The target was the C-terminal domain-containing protein of a TetR family transcriptional regulator from the Pseudomonas syringae group, and the sequence used may cover just one domain.

Target sequence: MPAVLEHRDKKIAGRLQGADQVASLQGFQSFLKQVMSFSIEDAAVSQALMIINTESLSVTHPAHRWFSERFAIVHGHLQAHLKLLVEAGEIRADIDARQISLEIAAMMDGMQIQWLRSPGDVQIEEGFARFLERLARDLAAR

The binder was a nanobody (VHH) of 113 residues, which started as: QVQLQESGGGLVQAGGSLRLSCAASGNTSSSYYGGWYRQAPGKEREFVAAILGDFLRIYADSVKGRFTISRDNAKNTVYLQMNSLKPEDTAVYYCASGVGDYWGQGTQVTVSS

The two are predicted to dock like this:
């Protein structure tokens, strides 16, 4: 079960590894847009991810530990990236990096669920880009 | 507690190359962050490059395309390959783990014009 999702995560990571990023607010937005774009290339895999993620909330589910560890890694990367942007002067120093990382992950997952339920009604890439624009305005250094 | 040791600094002519190494020891549980910062005389320490996990490389705009960060997990070592060096790159280079939680002692890089 998790092996298919782990393979997909490794493929996405490999594609991201081929494109170096800049420590800038625009670079961060570009990175997140790429992650979303790669995540939705296969709707069936996205759907499986969302289903198993939800089912594995039970501590007895065989994928419980895998998803817990996966989210810890995702949040760790997002928090580190945000803190680098603070150090680069791109975003405000008074941000809550942990809370923002939770919001980003939640928006990515929630938008995929909405898109999977109504593919004709949800413009997921455009909507996520607008979310990122609002987030960036809120985080911007003054 | 993590101990970080930089090496590979030195004097080099403009346009040249250097490779910095940052070896980590101590309690280095599965660290997924490695970073490089630099400080020129009279200036604040500034971000140069970081690698998050095995794949995400992030650079200061001033070094992108010239510097490459990488890691060898078997050796607990992070590298900074610095090409096309400029006099403006002259600084003490520090490695870091955990976004500034642990720092090395620094290695001097001097680029002569």
């Amino acid at each position: 079960m998790p092996a298919v999702l782990e393979h997909r995560d490794k493929k996405i990571a490999g594609r991201l590894q081929g494109a170096d990023q800049v420590a800038s607010l625009q670079g961060f937005q570009s990175f997140l847009k790429q992650v979303m774009s790669f995540s939705i290339e296969d709707a069936a895999v996205s759907q499986a991810l969302m289903i198993i993620n939800t089912e594995s909330l039970s501590v007895t589910h065989p994928a419980h530990r895998w998803f817990s560890e996966r989210f810890a890694i995702v949040h760790g990367h997002l928090q580190a990236h945000l803190k680098l942007l603070v150090e680069a002067g791109e975003i405000r120093a008074d941000i809550d990096a942990r809370q923002i990382s939770l919001e980003i992950a939640a928006m990515m997952d929630g938008m995929q669920i909405q898109w999977l339920r109504s593919p004709g009604d949800v413009q997921i890439e455009e909507g996520f880009a607008r979310f990122l624009e609002r987030l960036a305005r809120d985080l911007a250094a003054r | 507690q993590v101990q970080l040791q930089e090496s590979g600094g030195g004097l080099v002519q403009a346009g040249g190359s250097l490779r910095l190494s940052c070896a980590a020891s101590g309690n280095t549980s599965s660290s997924y962050y490695g970073g490089w910062y630099r400080q020129a005389p009279g200036k604040e320490r500034e971000f140069v490059a970081a690698i998050l996990g095995d794949f995400l490389r992030i650079y200061a705009d001033s070094v992108k395309g010239r510097f490459t960060i990488s890691r060898d997990n078997a050796k607990n070592t992070v590298y900074l390959q610095m090409n096309s060096l400029k006099p403006e790159d002259t600084a003490v280079y520090y490695c870091a783990s955990g976004v500034g939680d642990y720092w090395g002692q620094g290695t001097q890089v001097t680029v002569s014009s």

The site took in target residues A13, L16, Q17 and F31 on helices, a loop from A19 to A23, and a helical stretch from G76 to E87. Residues are numbered sequentially along each chain, not by an antibody scheme. The nanobody's CDR2 lay along the target loop and reached the neighbouring helices, with further contacts from CDR1, CDR3 and the framework. All structures and changes in binding were computed, and none was measured at the bench.

The first candidate carried S31N in CDR1, where the serine had no stable contact with the target. With S31N applied, binding was predicted to persist essentially unchanged. The asparagine found no lasting partner either, although binder L56 picked up a contact with target Q21. Position 31 seemed to lie just outside the interface in this setting, and the starting design was retained.

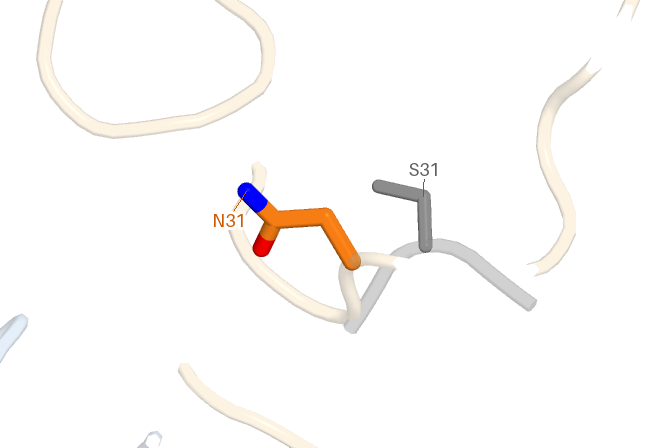
Close-up of S31N, with the old side chain in gray and the new one in orange; target residues, blue in the close-ups, are too distant to be drawn here. Throughout, dashed lines are the polar contacts of just the one model drawn; the discussion ignores those that don't recur across predictions.

Y32L replaced a CDR1 tyrosine that rested against target G76 and H77. Relative to the best design so far, it gave a roughly equivalent binder in the predictions. The leucine still reached H77 but no longer G76, which suggested that the aromatic ring added little overall. The mutation was not kept.

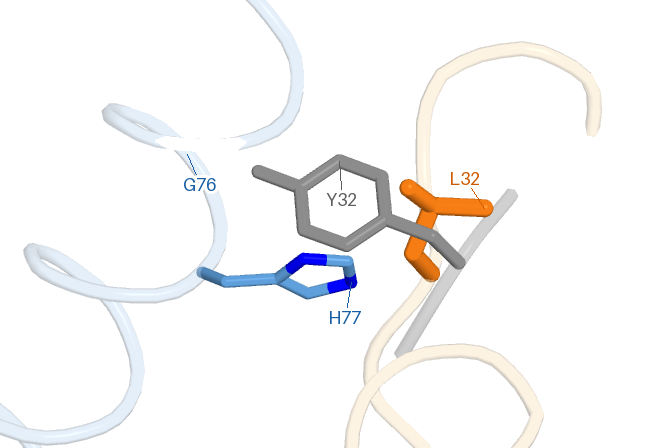
The binder's Y32L mutation beside target G76 and H77.

The next entry was Y59R in CDR2. The tyrosine lay against target D20, and its backbone formed hydrogen bonds with the backbones of target Q21 and A23. The computed verdict was an impaired binder. The complex could not be modelled reliably, so no new contacts could be read. Arginine might seem a natural partner for an aspartate, but the flat ring may have helped hold this strand against the target loop in a way that a flexible, charged chain could not. Y59 stayed.

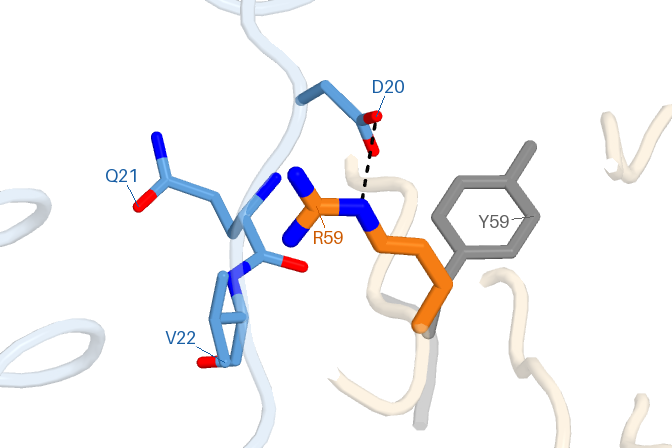
The binder's Y59R mutation with target D20, Q21 and V22.

R57D reversed the charge of a CDR2 residue that formed a salt bridge with target D20, a hydrogen bond to the backbone of target Q17, and a backbone pairing with target Q21. It was worth noting because it severely impaired predicted binding. No trustworthy bound arrangement emerged. Aspartate would remove the salt bridge and bring a negative charge near D20, a likely reason for the loss, and the candidate was discarded.

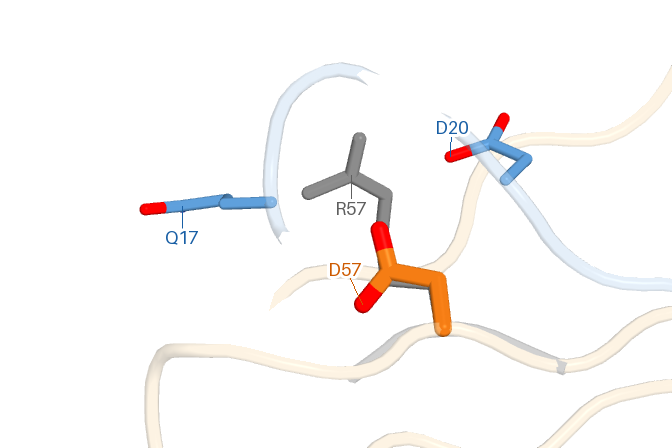
The R57D variant laid onto the earlier design's pose, with target Q17 and D20.

Y32G removed the whole binder side chain that leaned on target G76 and H77. With this mutation, binding was expected to stay about the same. The glycine made no consistent contact, so here, as with leucine, the tyrosine's packing appeared dispensable. The starting design remained the best so far.

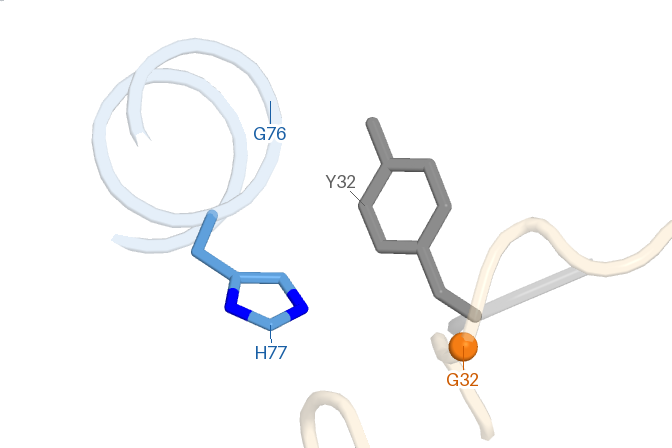
The binder's Y32G mutation beside target G76 and H77.

F55Y and I58V were made together in CDR2. Binder F55 sat among target A13, L16, Q17 and H77, while binder I58 touched target A23 and H81. Relative to the best design so far, the pair made a far poorer predicted binder. Its placement on the target was uncertain. Shortening I58 may have loosened the packing between the target's loop and helix, or the added hydroxyl may have fitted badly in this background, but the candidate could not separate the two effects. Neither mutation was adopted.

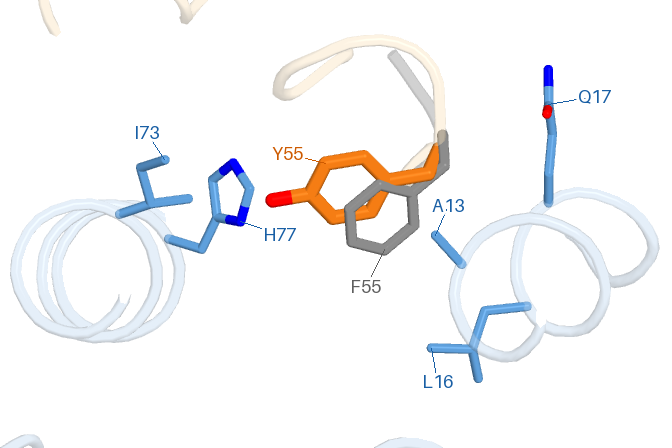
F55Y in the variant laid onto the earlier design's pose, with target A13, L16, Q17, I73 and H77.

The following entry combined A50F in CDR2 with V99K in CDR3. Binder A50 only grazed target L84, and binder V99 rested on target A80. The predicted verdict was a greatly impaired binder, with no dependable model of the complex. Phenylalanine may have been too bulky for the alanine's space, or lysine may have put a charge against a nonpolar patch. The blame could not be assigned to either, and both were dropped.

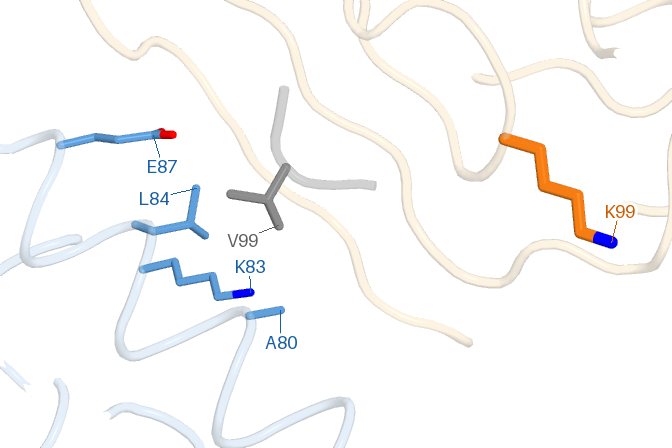
V99K in the variant laid onto the earlier design's pose, with target A80, K83, L84 and E87.

Y33V shrank a CDR1 residue that lay against target L84. The point of interest was that it hardly moved predicted binding. The valine lost that contact and only brushed target A80. The tyrosine therefore seemed to bring little net benefit, perhaps because its polar hydroxyl offset some of the ring's packing. The starting design stood.

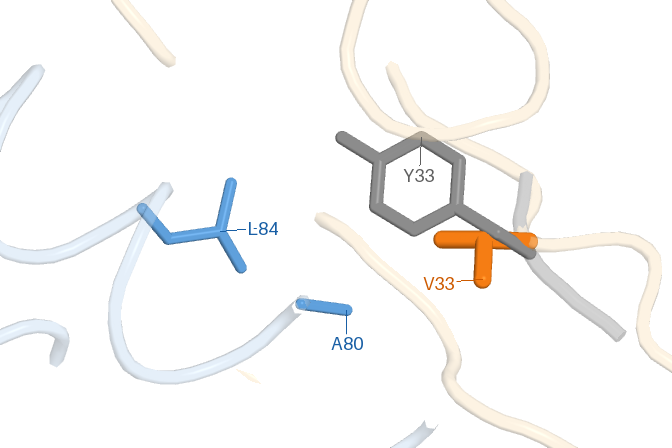
The binder's Y33V mutation with target A80 and L84.

L52Q was paired with Y59R, altering both the CDR2 leucine on target A80 and the tyrosine that ran along target D20, Q21 and A23. With both applied, binding was predicted to weaken sharply. The model gave no reliable contacts. Because Y59R alone had been less damaging, L52Q probably added to the loss, plausibly by setting a polar amide where the target favored a hydrocarbon. The pair was set aside.

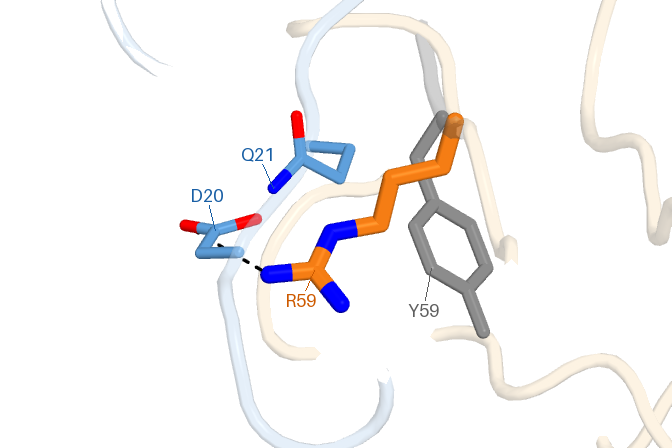
The binder's Y59R mutation with target D20 and Q21.

L52I exchanged the same leucine, which touched target A80, for its isomer. Relative to the best design so far, it made the nanobody a better predicted binder. The isoleucine met target H77 and H81 as well as A80, and binder I58 gained a contact with target L84. Isoleucine is similarly hydrophobic but branches closer to the backbone, a shape that apparently fitted this face of the helix more snugly. L52I was carried forward.

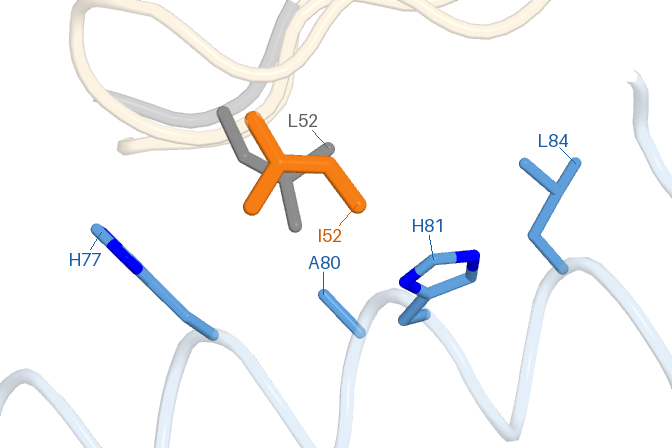
The binder's L52I mutation with target H77, A80, H81 and L84.

The next entry was F55Y on the L52I design, where the phenylalanine was surrounded by target A13, L16, Q17, F31 and H77. The computed verdict was an equivalent binder. Tyrosine kept all those contacts and added a hydrogen bond to H77, whose benefit may have been cancelled by the cost of taking the hydroxyl out of water. This tolerance cast suspicion on I58V in the earlier pair, though the backgrounds differed at position 52. The L52I design remained the best so far.

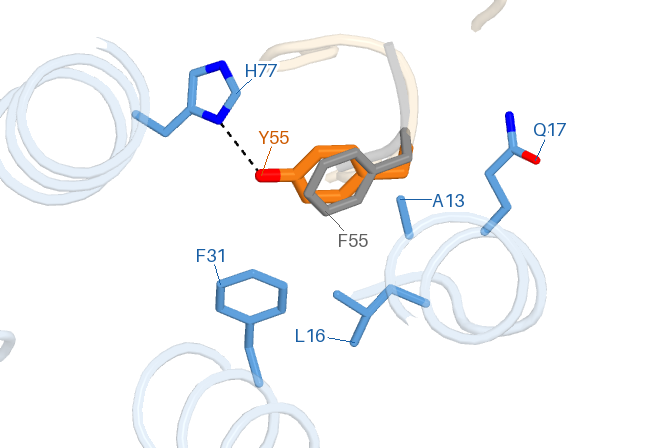
The binder's F55Y mutation among target A13, L16, Q17, F31 and H77.

Y32R and F55T came together. Binder Y32 now formed a hydrogen bond to the backbone of target G76 besides touching G76 and H77, and binder F55 occupied the pocket just described. The pair was notable for greatly impairing predicted binding. The nanobody could not be placed with any certainty. Threonine was probably too small and polar to fill the ring's space, although arginine at position 32 was never tested alone and may also have contributed. Neither was kept.

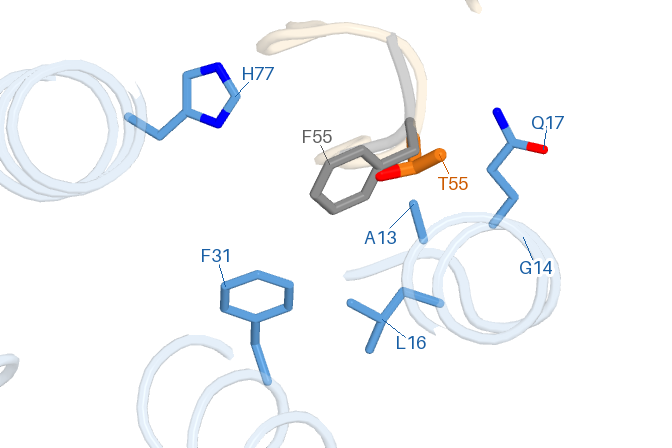
F55T in the variant laid onto the earlier design's pose, with target A13, G14, L16, Q17, F31 and H77.

Y32G and F55Y changed the same binder residues, the tyrosine on target G76 and H77 and the phenylalanine in the pocket. With both applied, binding was predicted to strengthen. G32 only skimmed H77, while Y55 formed a hydrogen bond to H77 and lay against target A13, L16, F31 and H77, though no longer Q17. Each mutation had been neutral alone, Y32G on the starting design and F55Y on the L52I design, so the gain seemed to depend on the combination. Clearing one ring from beside H77 may have let the other settle more favorably. Both joined L52I in the best design so far.

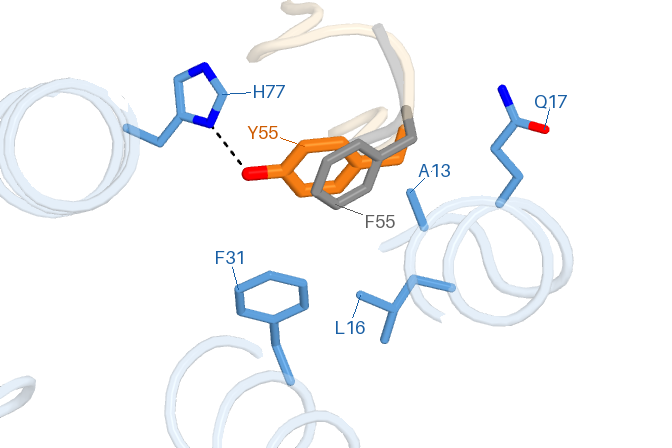
The binder's F55Y mutation with target A13, L16, Q17, F31 and H77.

S31N and Y33F flanked the new glycine in CDR1. Binder S31 still had no stable contact, and binder Y33 now rested on target A80. Relative to the best design so far, the pair made a far better predicted binder. N31 reached target G76, and F33 covered both A80 and L84 of the target. A ring without a hydroxyl plausibly suited that nonpolar patch, and the flexible G32 may have let the asparagine approach the helix as it had not in the starting design. Neither mutation was isolated in this background, so the credit belonged to the pair, and both were carried forward.

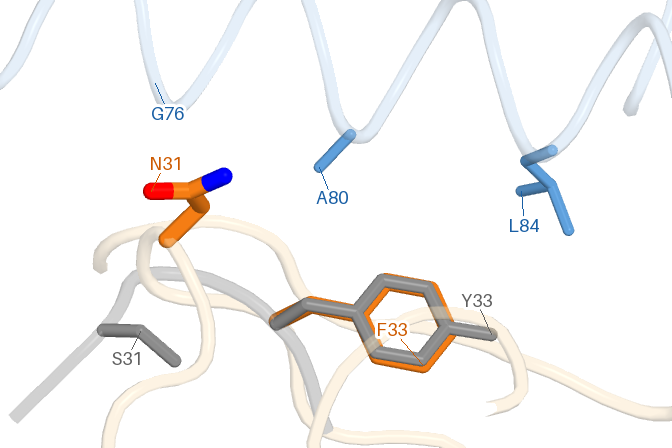
The binder's S31N and Y33F mutations with target G76, A80 and L84.

The next entry was G53S, which added a side chain to a CDR2 glycine that lightly touched target H77. The predicted verdict was a severely impaired binder. The serine pressed against H77, and binder Y55 and D61 gained contacts with target Q17 and V22, respectively. However, binder N31 lost target G76, and binder I58 lost target Q21 and V22. Even a small side chain here seemed to act as a wedge, shifting the nanobody away from more useful contacts. G53 was retained.

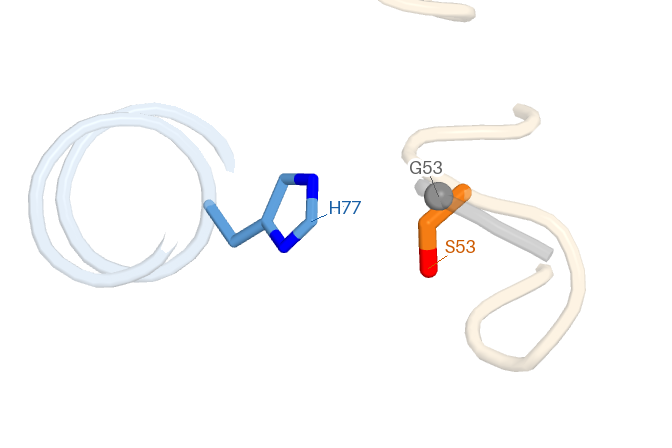
The binder's G53S mutation beside target H77.

The best design overall carried S31N, Y32G, Y33F, L52I and F55Y. It was predicted to bind far better than the start, and its interface was modelled with confidence.

Final sequence: QVQLQESGGGLVQAGGSLRLSCAASGNTSSNGFGGWYRQAPGKEREFVAAIIGDYLRIYADSVKGRFTISRDNAKNTVYLQMNSLKPEDTAVYYCASGVGDYWGQGTQVTVSS

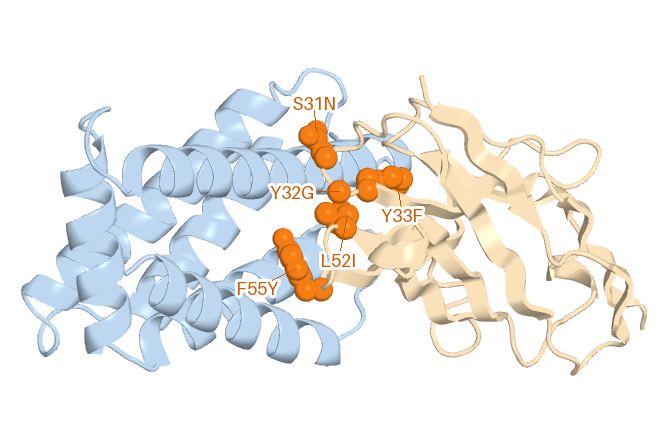
The whole final complex, with the target in pale blue, the binder in pale orange and the side chains that differ from the start as orange spheres.

The predictions favored a binder anchored by CDR2. Along the target loop, that meant binder R57, with its salt bridge to target D20, and binder Y59, both pairing with the backbone of target Q21. Between them, binder I58 linked the loop to target H81 and L84. Against the helices, the preference was for isoleucine at binder position 52, glycine at 53 and an aromatic ring at 55, where tyrosine paid off only together with glycine at 32. In CDR1, N31 and F33 were favored as a pair, reaching target G76 and the nonpolar patch at A80 and L84. Binder Y37 on target E87, F47 on target A23 and L84, and K64 on target D20 and V22 supplied framework contacts but were never varied.

The predictions argued against a negative charge at binder position 57, arginine at 59 and even a side chain as small as serine at 53. Less certainly, because they were tested only in pairs, they also disfavored a polar residue at 52, a shorter one at 58, threonine at 55 with arginine at 32, and phenylalanine at 50 with lysine at 99. Overall, they favored preserving the polar pairing with the target loop, fitting nonpolar side chains closely to the helix, and leaving room around target H77.